Interviewer: The binder covers a mostly helical surface near the N-terminus of antitoxin ParD1/3/4, from Gammaproteobacteria.

The target sequence is MIDPALIEAHRRECEARDWLRKGYTTAVKVDELMARIAERRGYQAANELREEMRRQWARRREWMEADLP

The starting 93-residue minibinder is MSPEELLRFLREQARRELREMVEGRGPFQSIKNLMSHLRWIIEQALPDSSEEEKEAMVRAIRREVREVLREEARSAPSPAEAAAARALLRAAQ

Co-folded model of the target and the binder:
């Protein structure tokens, strides 16, 4: 059985990781992205994405080939 | 969960996400990112299946994604949404 909460969490992680892979890793670029997201999807969605991007950046060793021998 | 039930679930997930993508909303900006998410769901639902069985499911859902996008392109309420659906369909080939 697939937990719906895990699916939703992974959905949020996927988006955040995608933007980070595209180079949205500086305050200036992230601020510009948040303005675009807020315009299309609202401020709450933009704030949630910003928080998720912060979390995924902090944990980037887990998903950006951070595996060590 | 059976492979048939999983494919039905994945199709429903994909249909909702693709509608948002065509509208320029939602979290996925590319078919690649959407497929990565769907593959992850397959791995959660079928942890004991062979890699070959999982890849077969990935191919099946990719085919469903293309079918959904063809429907969206035909039934889009605006030329912009039809064009978006066709662009996503090219990416899903």

How do they meet?

Designer: The binder's first two helices and their connecting loop lie across target residues running from hydrophobic Ile2, Leu6 and Ile7, through His10, Arg11 and Cys14, to Asp18 and Trp19. All structures and binding outcomes here are computed, not measured. Each round makes swaps in the reference, the best design so far, and only improvements carry forward.

Interviewer: Is Glu20Gln an improvement or a regression for binding?

Designer: Neither; it is predicted to perform on par. In binder helix 1, a salt bridge to target Arg11 becomes a hydrogen bond, suggesting this negative charge is dispensable.

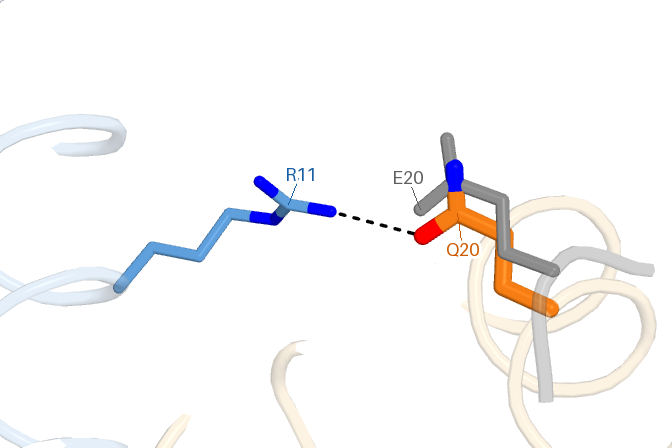
Glu20Gln beside target Arg11, with the old side chain gray, the new one orange and the target residue blue. Here and below, any dashes link polar atoms that lie close in one sampled model; the discussion ignores those that don't recur across predictions.

Interviewer: Does Glu17Asp/Ala91Gln enhance affinity?

Designer: Yes, predicted affinity rises, making this the reference. In helix 1, the shorter Asp17 keeps the salt bridge to target Arg11 but stops packing against it. Binder Arg16 now rests there and pairs with target Glu8. Position 91, in helix 4, makes no lasting contact either way, so Asp17 seems the likelier contributor, though it isn't isolated.

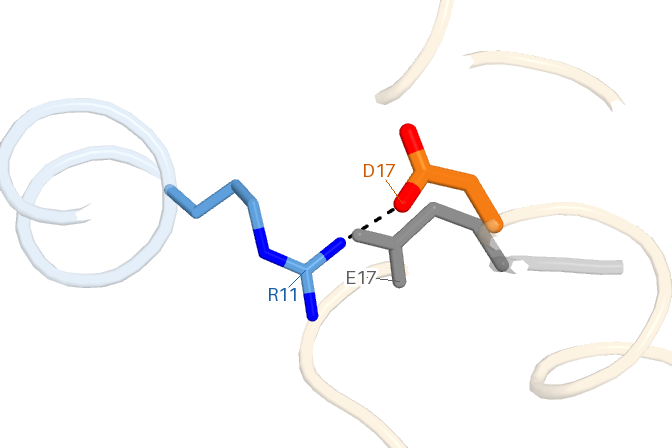
Glu17Asp beside target Arg11.

Interviewer: What is your verdict on Phe9Asn/Arg16Asn: help, hindrance or neither?

Designer: A large predicted hindrance. Binder Phe9 covers target Ile7, and binder Arg16 bridges to target Glu8, whereas neither asparagine holds a contact. Helix 1 loses hydrophobic packing and a charge pair together, and either could matter.

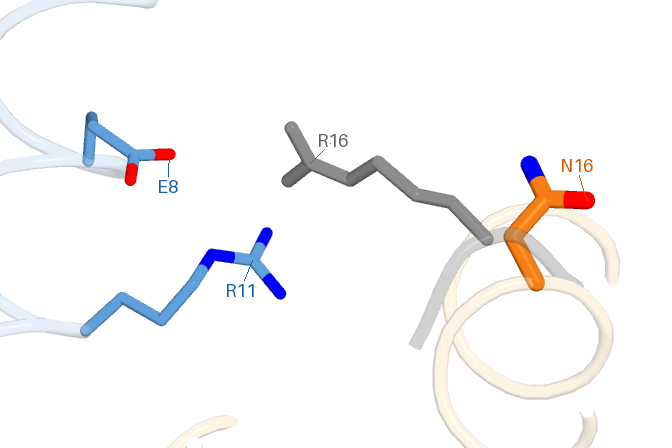
Arg16Asn with target Glu8 and Arg11.

Interviewer: After Gly26Met/Trp40Tyr, does the binder attach better?

Designer: No, it is expected to attach far less well. Loop Gly26 only grazes the target, while methionine reaches target Trp19, Arg40 and Arg41. In binder helix 2, however, Trp40 spans target Leu6, Ile7 and His10, and tyrosine keeps only His10. Contacts around target Arg11 also rearrange, so the blame is hard to divide.

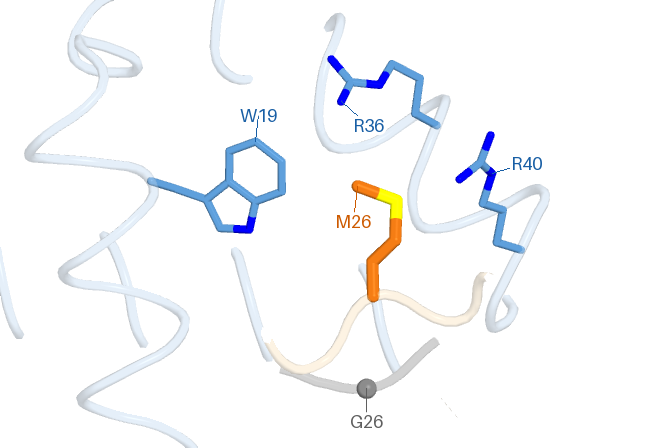
Gly26Met with target Trp19, Arg36 and Arg40.

Interviewer: Is Pro27Ala likely to harm binding?

Designer: No, it is predicted to be beneficial, and becomes the reference. Both loop residues lie against target Arg11 and Glu15. Binder Arg16 no longer crowds the similarly charged target Arg11, and binder Phe28 leaves target Cys14. Alanine may let the loop relax, but the contacts don't clearly explain the gain.

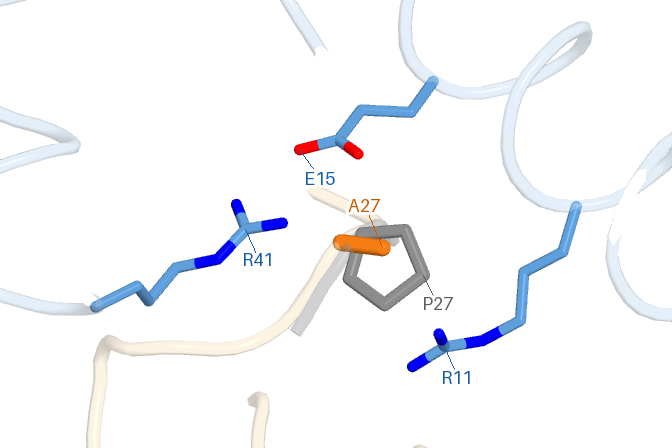
Pro27Ala with target Arg11, Glu15 and Arg41.

Interviewer: Is Asn33Ser/Gln44Glu an improvement or a regression?

Designer: A predicted regression. In helix 2, Asn33 hydrogen-bonds to the backbone of target Cys14 and nestles against target Cys14 and Asp18. Serine offers only a hydrogen bond to that aspartate. Binder position 44 touches target Ile2 either way, so serine's smaller size is a plausible cause.

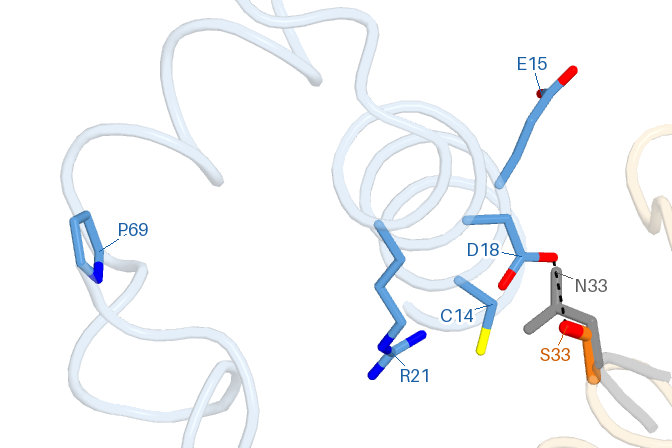
Asn33Ser with target Cys14 and Asp18.

Interviewer: Does Gln29Arg/Asn33Ser show enhanced affinity?

Designer: No, modelled affinity is diminished. The loop arginine keeps glutamine's contact with target Trp19 and adds target Lys22, but Ser33 again gives up target Cys14. Two setbacks sharing serine point toward it, without isolating it.

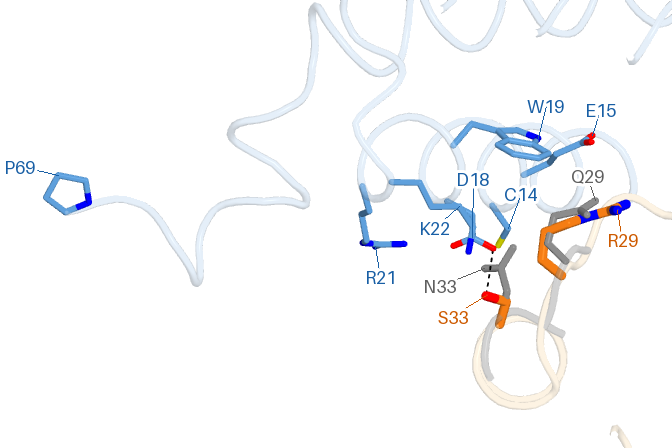
Gln29Arg/Asn33Ser with target Cys14, Asp18, Trp19 and Lys22.

Interviewer: Is Ser36Trp/His37Ser a help or a hindrance?

Designer: A severe hindrance, by prediction. His37, in helix 2, fits among target Ile7, His10 and Arg11 and hydrogen-bonds to that histidine; serine scarcely reaches them. Binder Asn33 also loses target Cys14. Position 36 goes from brushing target His10 to leaning on target Pro69, apparently poor compensation.

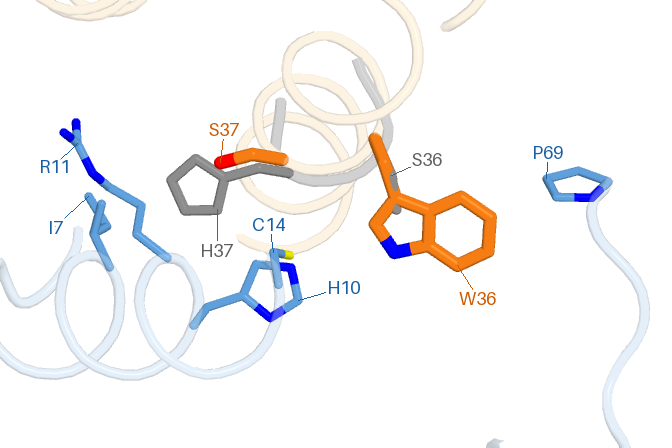
Ser36Trp/His37Ser with target Ile7, His10, Arg11 and Pro69.

Interviewer: Does the binder attach better with Phe9Leu/Asn33Val?

Designer: Yes, it is predicted to attach better, and both swaps enter the reference. Leu9 preserves the contact with target Ile7. Val33 sits against target Cys14 and Asp18 without asparagine's hydrogen bond, suggesting that filling this space matters more than polarity. Either swap could supply the gain.

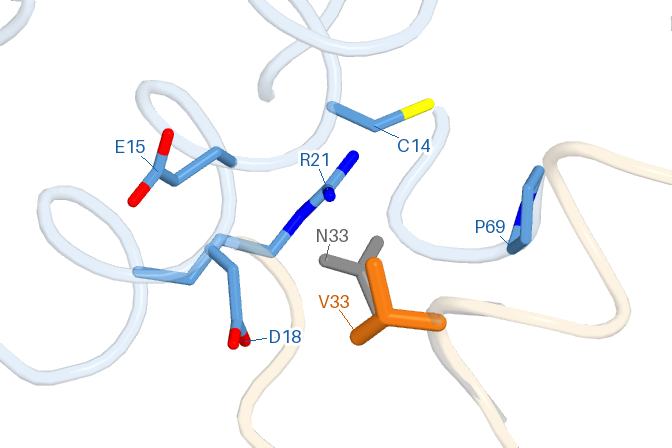
Asn33Val with target Cys14 and Asp18.

Interviewer: Is Gly24Arg likely to be harmful?

Designer: No, it is computed to be neutral. The loop glycine's backbone hydrogen bond to target Arg40 gives way to two neighboring positive charges, and binder Arg25 leaves target Arg41. That looks unfavorable, so perhaps this edge contributes little.

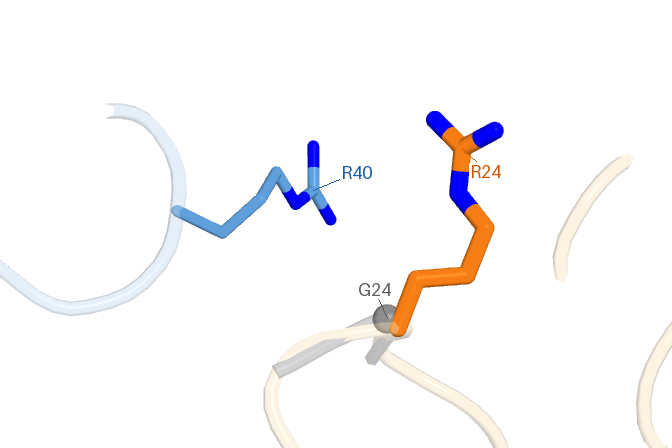
Gly24Arg beside target Arg40.

Interviewer: Does Asp17Ala/Trp40Phe improve on the reference or regress?

Designer: It regresses sharply in the predictions. Alanine cannot keep the salt bridge to target Arg11, and binder Leu9, Gln13 and Arg16 lose their respective links to target Ile7, Arg11 and Glu8. Phenylalanine still meets target Leu6, Ile7 and His10, though with a smaller ring. Either swap might loosen helix 1.

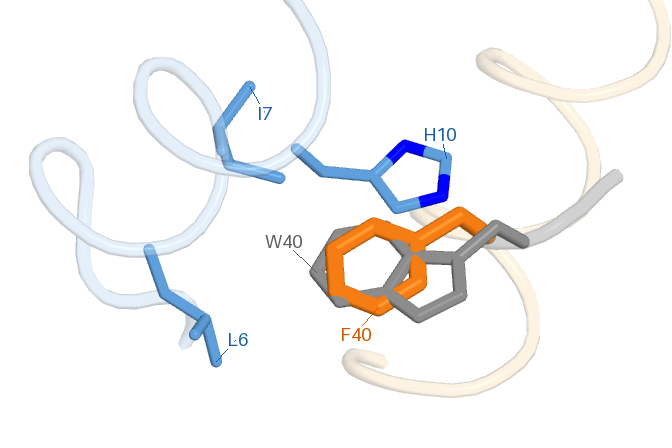
Trp40Phe with target Leu6, Ile7 and His10.

Interviewer: Is affinity enhanced by Gln13Ile/Ala45Lys?

Designer: No, predicted affinity falls. Position 13, in helix 1, trades its hydrogen bond to target Arg11 for packing on target Ile7, which binder Leu9 then loses, so there may be no net hydrophobic gain. In helix 2, Lys45 touches target Ile2 as alanine does, but brings charge to a greasy spot.

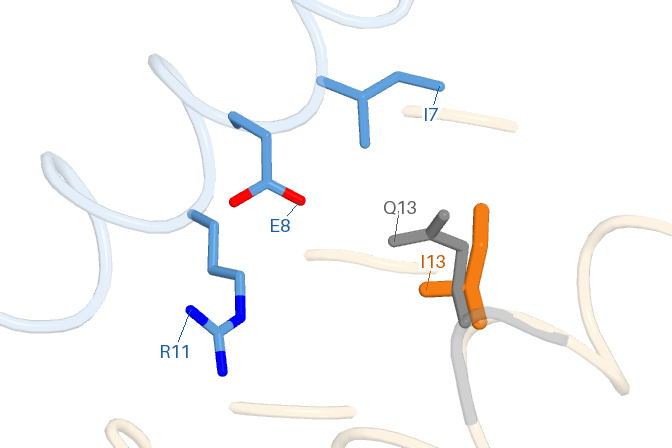
Gln13Ile with target Ile7, Glu8 and Arg11.

Interviewer: What is your verdict on Arg16Asn/Gln44Phe?

Designer: Neither help nor hindrance, as modelled. Asn16 drops both the attraction to target Glu8 and the repulsion from target Arg11. Phe44 keeps target Ile2 and adds target Leu6. These effects may cancel, or each may be small.

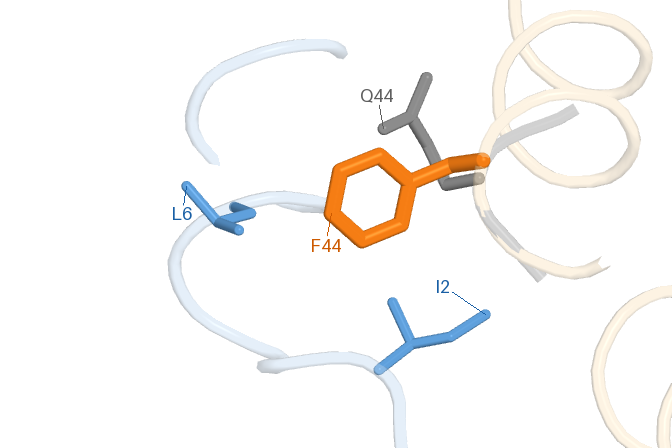
Gln44Phe with target Ile2 and Leu6.

Interviewer: With Trp40Tyr alone, does the binder attach better?

Designer: No, predicted attachment is far weaker. Tyrosine retains target Ile7 and His10 but misses Leu6, while binder Leu9, Gln13 and Arg16 all lose contacts. Tryptophan's broad double ring seems to cover this patch and help seat helix 1, which could also explain the earlier setbacks involving this position.

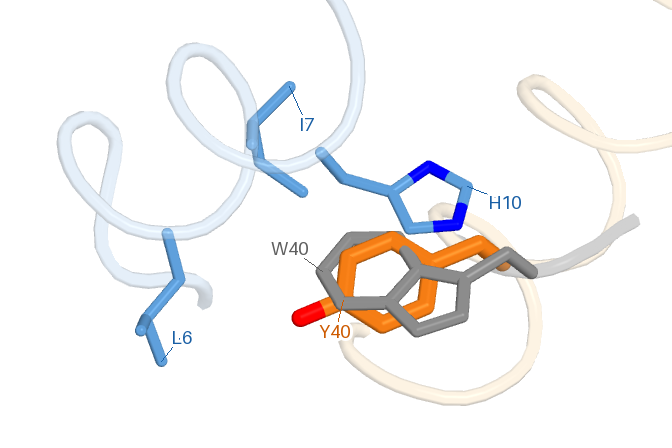
Trp40Tyr with target Leu6, Ile7 and His10.

Interviewer: Is Ala27Pro/Val33Glu likely to hurt binding?

Designer: Yes, the expected harm is large. Proline keeps alanine's contacts with target Arg11 and Glu15, but undoes an earlier gain. Glu33 loses target Cys14 and puts negative charge beside target Asp18, probably adding repulsion.

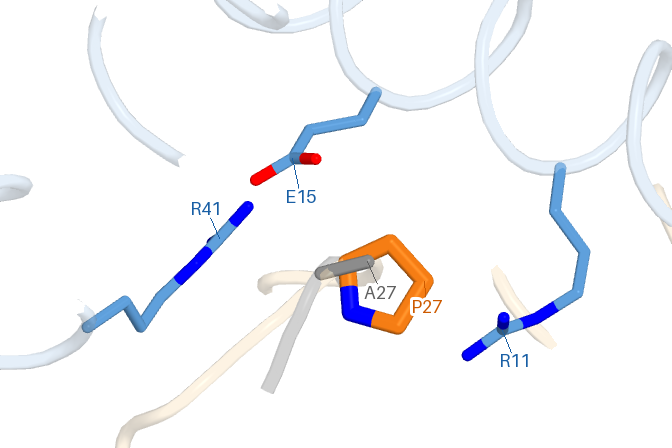
Ala27Pro with target Arg11, Glu15 and Arg41.

Interviewer: Is Arg16Lys/Phe28Tyr an improvement or a regression?

Designer: A large predicted regression. Lysine, although positive, loses the bridge to target Glu8. Loop Tyr28 keeps target Arg11 and adds Cys14, but binder Gln13 and Ala27 let go of that arginine. Since an earlier pair tolerates losing binder Arg16, tyrosine's added hydroxyl is a suspect, though unproven.

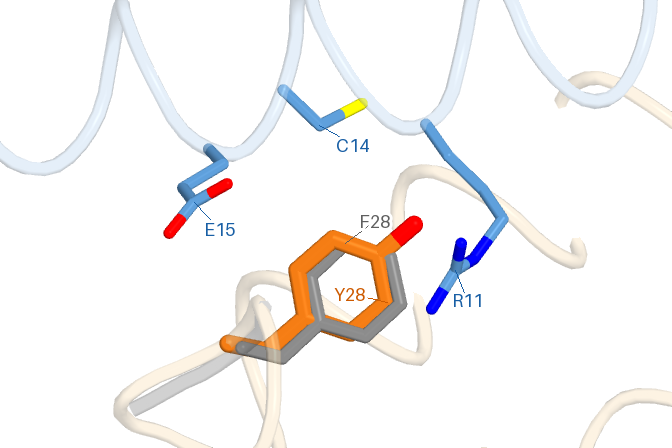
Phe28Tyr with target Arg11, Cys14 and Glu15.

Interviewer: Does Lys32Leu enhance affinity?

Designer: No, computed affinity is comparable. Neither side chain at this helix 2 position engages the target consistently, which probably explains the indifference.

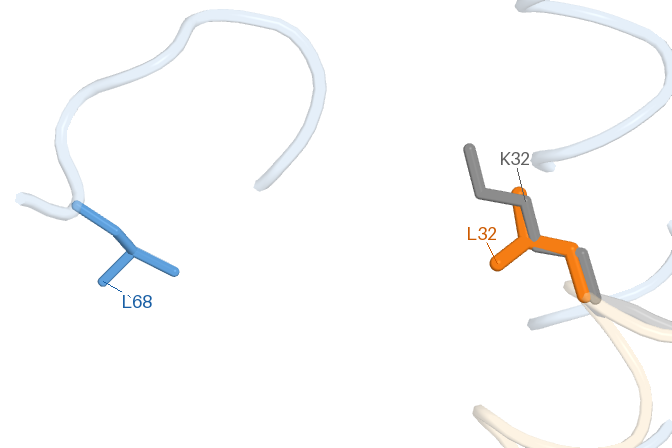
Lys32Leu with target Leu68.

Interviewer: Does His37Ser/Trp40Thr help, hinder or neither?

Designer: It is predicted to hinder greatly. The two rings cover target Leu6, Ile7, His10 and Arg11. With small polar replacements, the binder has no reliable modelled placement, so new contacts can't be described. Presumably too much of the interface core is gone.

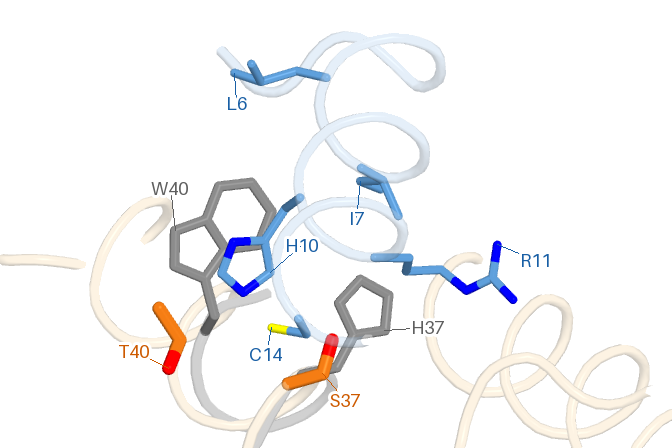
His37Ser/Trp40Thr with target Leu6, Ile7, His10 and Arg11.

Interviewer: Which design is best overall?

Designer: The one carrying Phe9Leu/Glu17Asp/Pro27Ala/Asn33Val/Ala91Gln. It is predicted to bind far better than the start, with a confidently modelled interface.

Its sequence is MSPEELLRLLREQARRDLREMVEGRGAFQSIKVLMSHLRWIIEQALPDSSEEEKEAMVRAIRREVREVLREEARSAPSPAEAAAARALLRQAQ

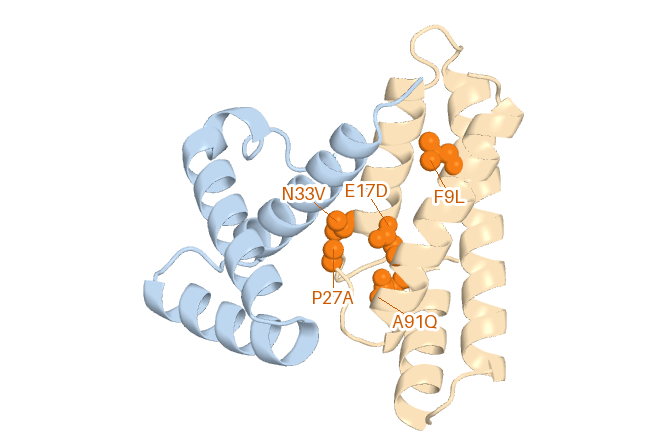
The final complex, with the target pale blue, the binder pale orange and side chains that differ from the start as orange spheres.

Interviewer: What does this target want from a binder?

Designer: The predictions favor a helix 2 with Trp40 over target Leu6, Ile7 and His10, His37 hydrogen-bonded to target His10, and compact, nonpolar Val33 against target Cys14 and Asp18. In helix 1, they favor hydrophobic Leu9 on target Ile7, with polar Gln13 and acidic Asp17 meeting target Arg11. In the loop, they prefer Ala27 to proline and retain Phe28. Of these preferences, only Trp40 and Ala27 rest on single swaps.

Binder positions 20, 24 and 32 tolerate the changes tried. The predictions argue against smaller side chains at 37 or 40, even other aromatics at 40, against serine or negative charge at 33, and against stripping the polar groups from 13 and 17.